Substitutions in a minibinder against zinc finger SWIM domain-containing protein 7

The starting design is a 70-residue minibinder that lays its first and third helices against a mostly helical surface of zinc finger SWIM domain-containing protein 7 from Amphipoda. Nothing here is assayed; all structures and effects on binding are computed predictions.

Target sequence: MQWMQAGTELIREAGSQYLSSGELSHDVLCCLNAVFGKSLMPALQLIDEKKVTRVTSPSGRWVFRVSGSSGVPYICLPGSAYCQCPAYKYTVVLKREAIMCKHVLAARLASEMNEVEVKEVSDLDLVDIIAGMD

Starting binder: MALKKFLESEKFYGKAAELFKKLFEFAENKEELYKLYEEFVKESKDDKEARIIELFFRILLKIIEREEKQ

Modelled complex:
């Protein structure tokens, strides 16, 4: 059994409870902290500050755009742990000290909570955003 | 909102992490998960601890059930 699977299911459960009750319970927050550790507090702050945007196009495709305290936006891909930020490369991939960075955690959790900002762009703009990730 | 509530919950984080690790480490199948769940709930100090154990139990059960369908 893998920590990423546990994290993914916990995020889904947290979102379900939030949509039902209007808040993240103390119990859910404790469980999130047990799985995500140091990433959780910054991720919650990003959600509270409305820093998570779903950038979508008419094709129905989208990415997440997450802006940290520095104002630098990072692109996160739906359905994966990928993020443009340095923590993805070093902490998640190379060192394997976290299952996802704060940006991905914020994006996934905000998405399940229906607490994302939405921005529509053209299909060409979305392609440009994705191409720039390399 | 969420960050404020998280900070107010800080005092229970170490215990929740310990409980999750024990359930996660030992729960290789449904039968073991149910046994561990029953024992941990029986030994829990209060309703809050029991509810945390139940939440982790439900998460782990979902994972096991999905793996059995593969």
């Amino acid at each position: 059994m893998q920590w990423m699977q546990a994290g993914t299911e916990l995020i889904r459960e947290a979102g379900s409870q939030y949509l039902s009750s209007g808040e993240l319970s103390h119990d859910v927050l404790c469980c999130l902290n047990a799985v995500f550790g140091k990433s959780l507090m910054p991720a919650l702050q990003l959600i509270d500050e409305k820093k998570v945007t779903r950038v979508t196009s008419p094709s129905g495709r989208w990415v997440f755009r997450v802006s940290g305290s520095s104002g630098v936006p990072y692109i996160c891909l739906p359905g994966s742990a990928y993020c443009q930020c340095p923590a993805y490369k070093y902490t998640v991939v190379l060192k394997r000290e976290a299952i996802m960075c704060k940006h991905v955690l914020a994006a996934r959790l905000a998405s399940e909570m229906n607490e994302v900002e939405v921005k529509e762009v053209s299909d060409l703009d979305l392609v440009d955003i994705i191409a720039g990730m390399d | 909102m969420a960050l404020k509530k998280f900070l107010e919950s800080e005092k229970f984080y170490g215990k929740a992490a310990e409980l999750f690790k024990k359930l996660f480490e030992f729960a290789e199948n449904k039968e073991e998960l149910y046994k561990l769940y029953e024992e941990f709930v029986k030994e829990s100090k209060d309703d809050k601890e029991a509810r945390i154990i139940e939440l982790f139990f439900r998460i782990l059960l979902k994972i096991i059930e999905r793996e059995e369908k593969q």

Each trial modifies the baseline, the best design so far. Substituted residues always belong to the binder, and their contact partners to the target.

Trial 1 changes isoleucine 63 to tyrosine in helix 3, where it rests against target Met1, Gln5, Ala6 and Glu9. The variant gives a predicted affinity loss. No reliable pose emerges; the ring may be too bulky for this site.

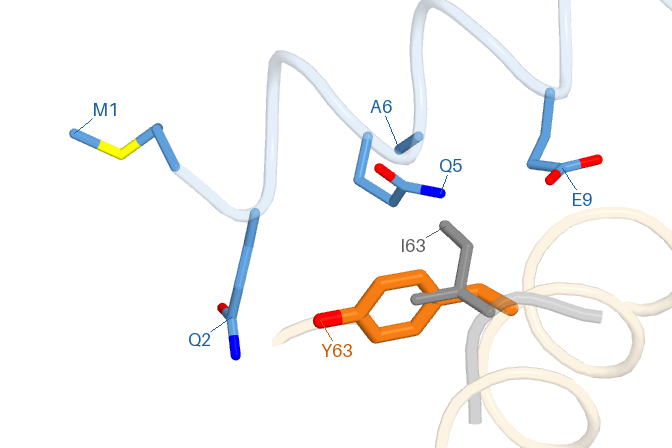
Isoleucine 63 (gray) to tyrosine (orange), with target Met1, Gln5, Ala6 and Glu9 (blue). Only one of the repeated predictions is pictured each time, with dashes for its possible hydrogen bonds; the text goes by what most predictions agree on, which may be fewer bonds.

Trial 2 combines tyrosine 13 to glycine, isoleucine 52 to tyrosine, phenylalanine 56 to serine and arginine 58 to lysine. The first three cover target Asp27, Cys30, Cys31 and Asn33, while the arginine pairs with Glu13. The set seems unfavorable to modelled binding. Placement becomes uncertain, plausibly because two aromatic contacts are stripped away.

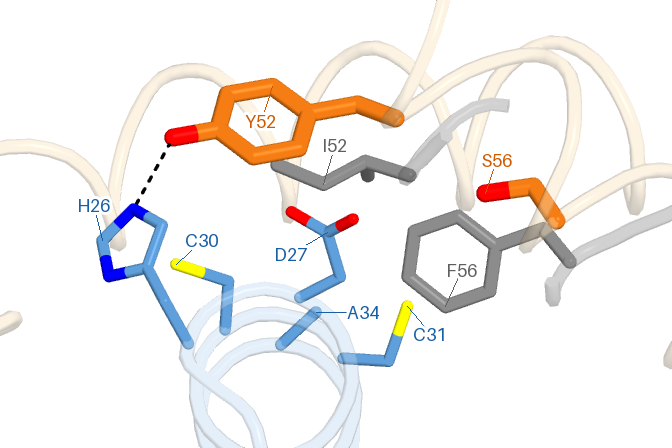
Isoleucine 52 to tyrosine and phenylalanine 56 to serine, with target Asp27, Cys30 and Cys31.

Trial 3 takes phenylalanine 24 to valine in helix 1, opposite target Met1, Gln2 and Trp3. The prediction is no change from the baseline, which stays. Valine keeps Met1 and Gln2 but loses Trp3, suggesting that contact is dispensable.

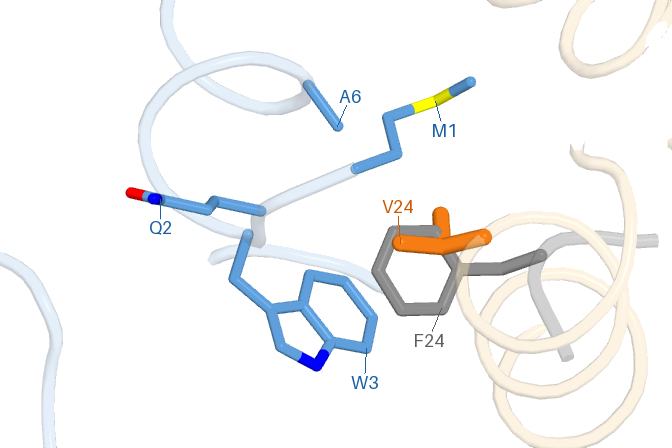
Phenylalanine 24 to valine, with target Met1, Gln2 and Trp3.

Trial 4 makes methionine 1 to glutamate, alanine 16 to glycine, arginine 51 to tyrosine and isoleucine 63 to valine. The originals respectively graze target Asp48, touch Cys30, pair with Asp27 and sit by Ala6. Checked in silico, this looks like a downgrade. There is no dependable pose, though losing the Asp27 salt bridge could contribute.

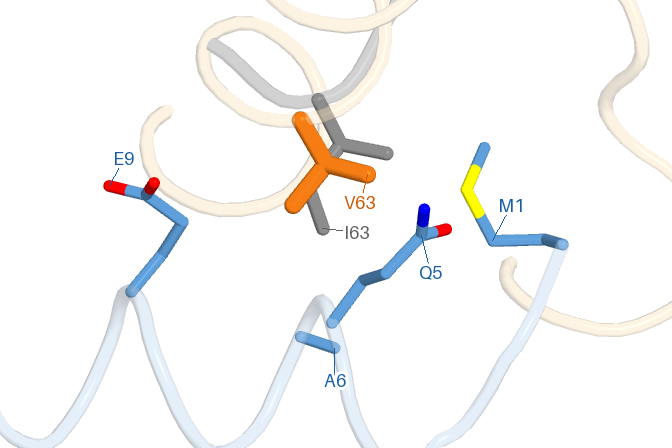
Isoleucine 63 to valine, with target Met1, Gln5, Ala6 and Glu9.

Trial 5 pairs isoleucine 59 to tyrosine with glutamate 67 to histidine in helix 3. The isoleucine lies against target Glu9, Leu10 and Glu13; the glutamate hydrogen-bonds to Gln5. When both are introduced, predicted binding declines. The geometry is unresolved, and either substitution could be responsible.

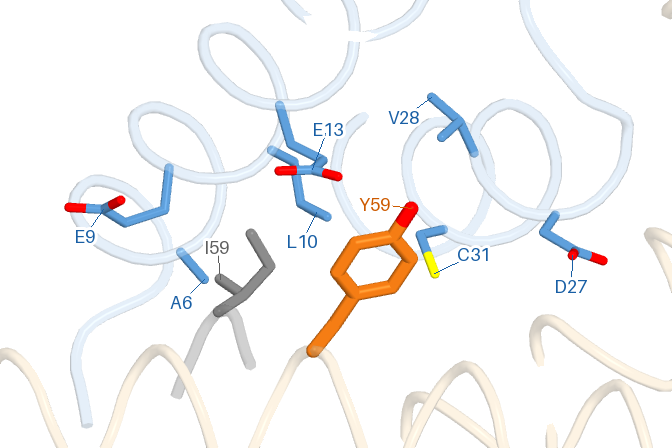
Isoleucine 59 to tyrosine, with target Glu9, Leu10 and Glu13.

Trial 6 changes leucine 3 to phenylalanine, beside target Met41 and Gln45, and phenylalanine 56 to histidine, beside Cys31. The result is a predicted affinity loss. The binder cannot be placed reliably; a polar ring may suit the nonpolar cysteine poorly.

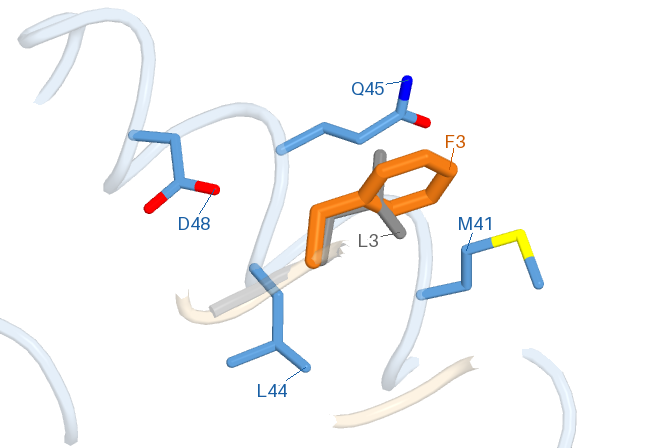
Leucine 3 to phenylalanine, with target Met41, Leu44 and Gln45.

Trial 7 combines phenylalanine 6 to aspartate, arginine 51 to histidine, leucine 55 to methionine and arginine 58 to alanine. The phenylalanine sits among target Leu29, Asn33, Leu40, Met41 and Leu44, the leucine meets Glu13, Val28 and Cys31, and the arginines pair with Asp27 and Glu13. The combination appears unfavorable to computed binding. No clear pose remains, probably because a charge enters a hydrophobic patch while both arginines go.

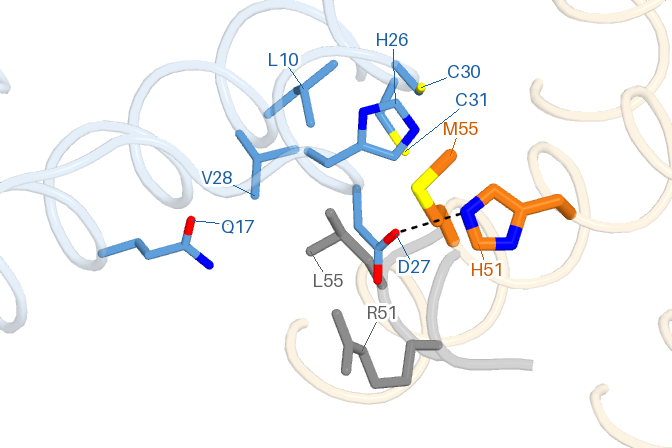
Leucine 55 to methionine and arginine 51 to histidine, with target Asp27, Val28 and Cys31.

Trial 8 isolates isoleucine 59 to tyrosine, facing target Glu9, Leu10 and Glu13. It registers as a predicted regression from the baseline. The pose is again uncertain, and tyrosine alone suffices for the loss, likely through crowding.

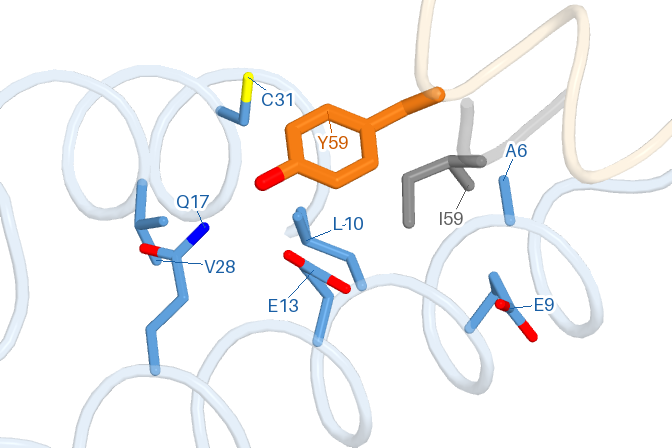
Isoleucine 59 to tyrosine, with target Ala6, Glu9, Leu10 and Glu13.

Trial 9 takes leucine 3 to tyrosine; the leucine touches target Met41 and Gln45, and its backbone hydrogen-bonds to Asp48. In silico it looks like a wash, and is not kept. Tyrosine meets Leu29 and Leu44 instead, binder Phe6 gains target His26 and Cys30, and binder Lys5 loses its salt bridge to Glu23. Helix 1 apparently shifts, trading contacts.

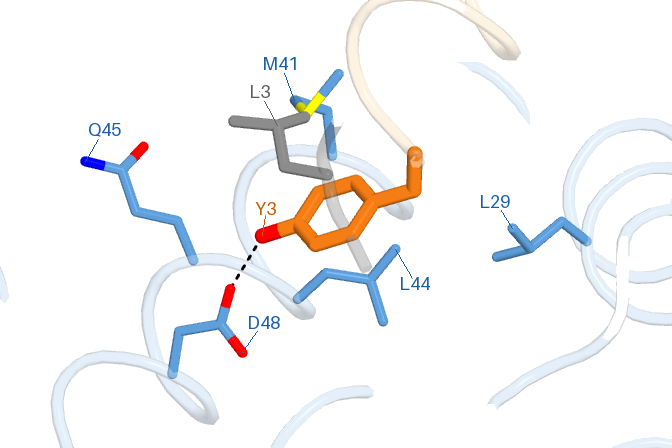
Leucine 3 to tyrosine, the old binder overlaid on the new pose, with target Leu29, Met41 and Leu44.

Trial 10 changes leucine 7 to phenylalanine in helix 1, where it only brushes target Met41. With this substitution, modelled binding declines. No trustworthy pose results, and the slight original contact does not explain why.

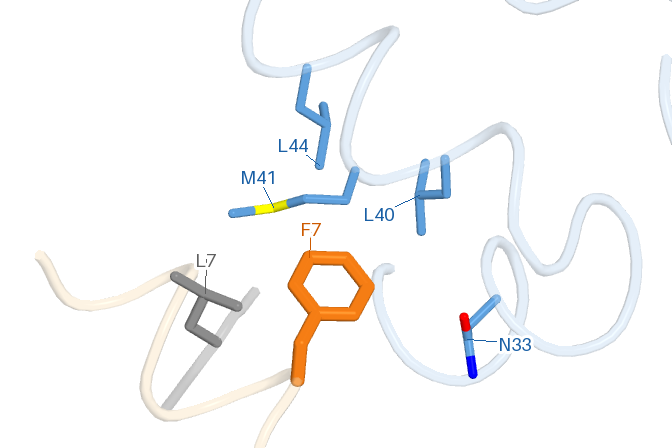
Leucine 7 to phenylalanine, with target Asn33, Leu40 and Met41.

Trial 11 makes alanine 17 to glutamate, phenylalanine 24 to valine, leucine 60 to lysine and lysine 62 to asparagine. The originals respectively meet target Ala34, Met1 through Trp3, Met1 and Glu13. Predicted affinity is at parity, so the baseline stays. The glutamate still touches Ala34, but packing on target Met1 and the salt bridge from position 62 disappear, suggesting some slack here.

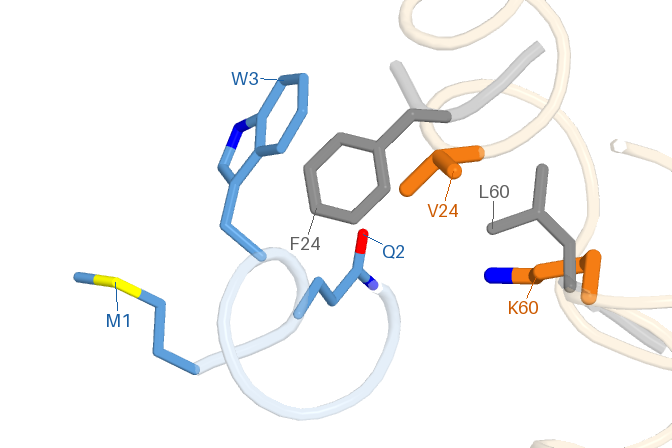
Phenylalanine 24 to valine and leucine 60 to lysine, with target Met1, Gln2 and Trp3.

Trial 12 takes isoleucine 64 to aspartate in helix 3, against target Met1. This seems unfavorable to predicted binding, with no settled pose. Since that contact vanishes harmlessly in trial 11, the cause may be aspartate destabilizing the binder's own helix or core.

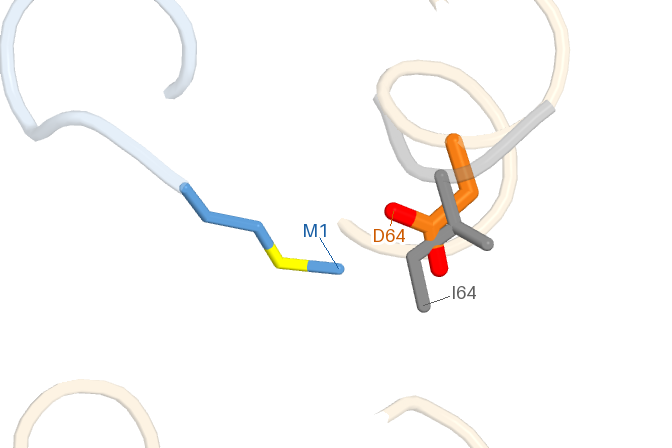
Isoleucine 64 to aspartate, with target Met1.

Trial 13 pairs phenylalanine 24 to threonine, by target Met1 through Trp3, with leucine 55 to histidine, by Glu13, Val28 and Cys31. The computed result is a regression. The arrangement is unclear, but position 24 tolerates similarly shaped valine, so I suspect the polar histidine.

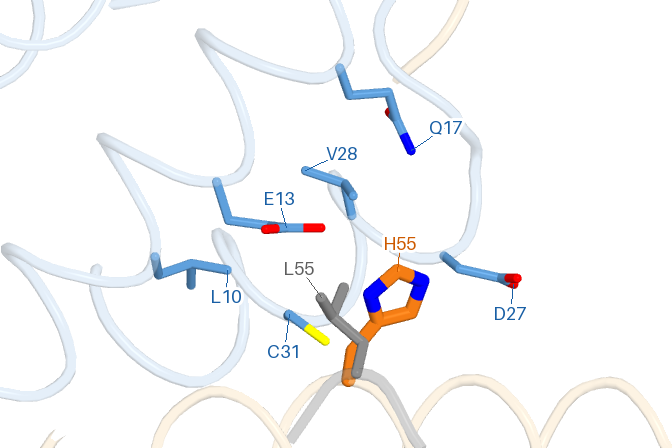
Leucine 55 to histidine, with target Glu13, Val28 and Cys31.

Trial 14 changes serine 9 to threonine in helix 1, where it touches and hydrogen-bonds to target His26. The computational check looks like a wash, and the starting design remains the baseline. Threonine keeps both interactions, so its extra methyl apparently adds little.

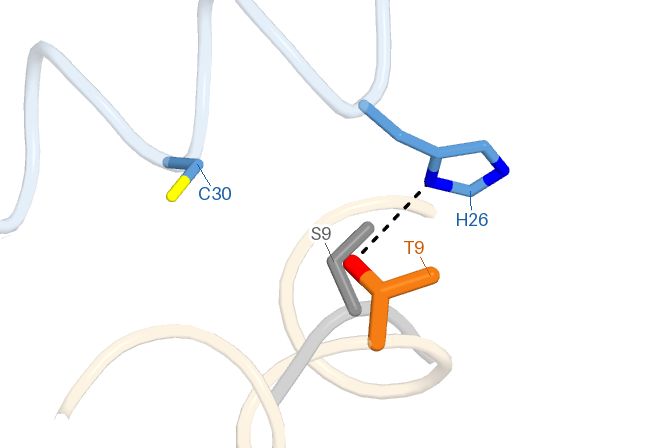
Serine 9 to threonine, with target His26 and Cys30.

Trial 15 combines methionine 1 to serine, phenylalanine 24 to methionine, leucine 55 to valine and isoleucine 59 to valine. The first grazes target Asp48, the second covers Met1 through Trp3, and the helix 3 pair spans Glu9, Leu10, Glu13, Val28 and Cys31. When these go in, predicted binding improves greatly, and all four are carried forward. Serine hydrogen-bonds to Asp48, and the new methionine meets Gln2, Trp3 and Ala6. The valines keep their predecessors' partners, except that position 55 leaves Glu13. Smaller side chains may seat helix 3 better, though no substitution is isolated.

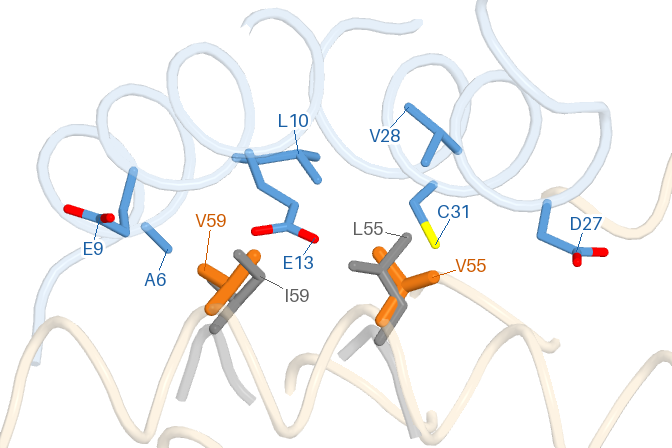
Leucine 55 to valine and isoleucine 59 to valine, with target Leu10, Glu13, Val28 and Cys31.

Trial 16 makes leucine 3 to isoleucine, by target Met41, Leu44 and Gln45, and phenylalanine 20 to methionine, by Trp3, Ala6 and Val35. This is a predicted improvement and becomes the baseline. Isoleucine adds packing against Asp48, although the hydrogen bonds to that residue are lost. Methionine turns to Cys31 and Ala34, while binder Phe56 gains target Ala6. The repacking may outweigh the lost bonds.

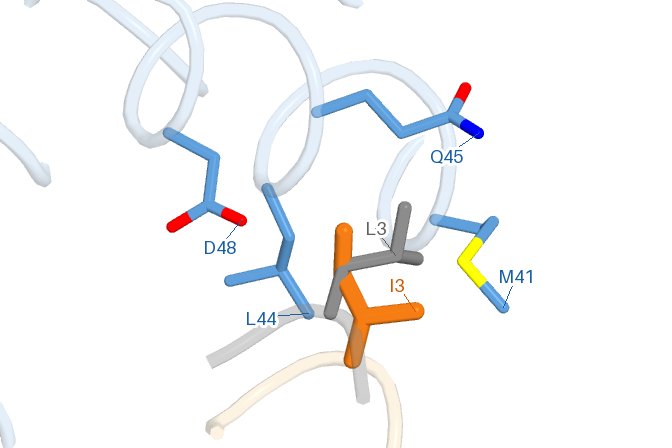
Leucine 3 to isoleucine, with target Met41, Leu44, Gln45 and Asp48.

Trial 17 takes lysine 48 to methionine in helix 3, where it now scarcely reaches target His26 and Asp27. Checked in silico, it looks like an upgrade and is kept. Methionine lies against both, and binder Arg51 and Val55 gain packing on Asp27. A flexible nonpolar chain seems more useful here than a charge that forms no salt bridge.

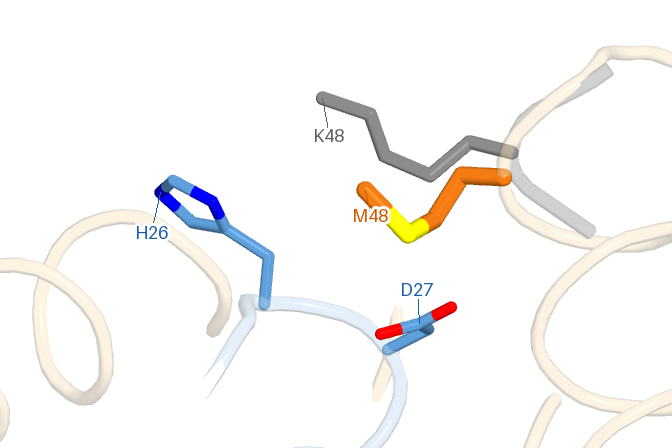
Lysine 48 to methionine, with target His26 and Asp27.

Trial 18 pairs methionine 48 to alanine, at target His26 and Asp27, with lysine 62 to methionine, where the lysine touches Glu9 and pairs with Glu13. The variant shows a large predicted affinity loss and is dropped. Alanine hardly reaches Asp27, methionine keeps only Glu9, and binder Val55 loses target Asp27 and Val28. Trial 11 tolerates losing the same salt bridge, which points toward position 48, though in a different background.

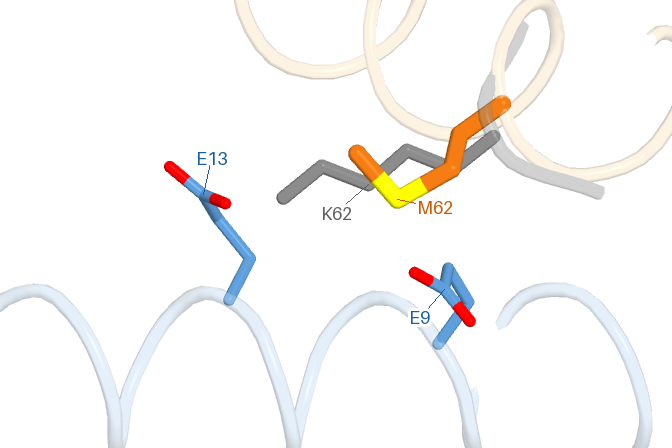
Lysine 62 to methionine, with target Glu9 and Glu13.

The best design comes from trial 17 and is predicted to bind far better than the start. It carries Ser1, Ile3, Met20, Met24, Met48, Val55 and Val59.

Final binder: SAIKKFLESEKFYGKAAELMKKLMEFAENKEELYKLYEEFVKESKDDMEARIIEVFFRVLLKIIEREEKQ

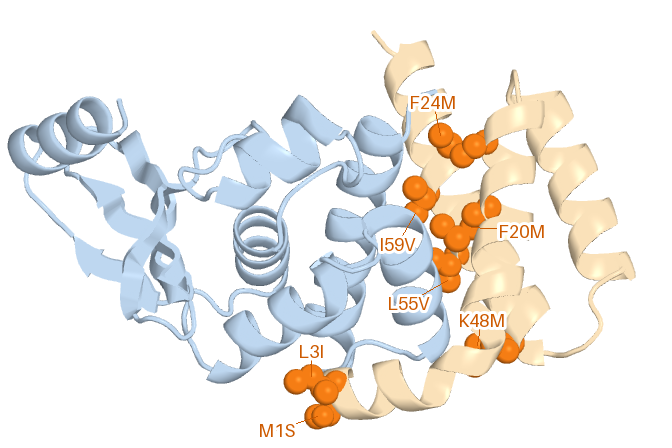
The final complex, with the target pale blue, the binder pale orange and the substituted side chains as orange spheres.

The predictions favor two helices with a closely fitted nonpolar face. On helix 1, binder Ile3 and Phe6 cover the patch around target Met41 and Leu44, while flexible methionines at 20 and 24 reach Cys31 and Trp3 respectively. On helix 3, they favor compact aliphatic residues at 55, 59 and 63, and methionine at 48, the only gain isolated by a single substitution. The favored design also keeps binder Tyr13 and Phe56 aromatic, and pairs binder Lys5, Arg51, Arg58, Lys62 and Arg66 with target Glu23, Asp27, Glu13 and Glu9.

The predictions argue against tyrosine at binder positions 59 and 63, phenylalanine at 7 and aspartate at 64. Less certainly, because they appear only in combinations, polar residues at 6, 55 and 56 and alanine at 48 are also disfavored.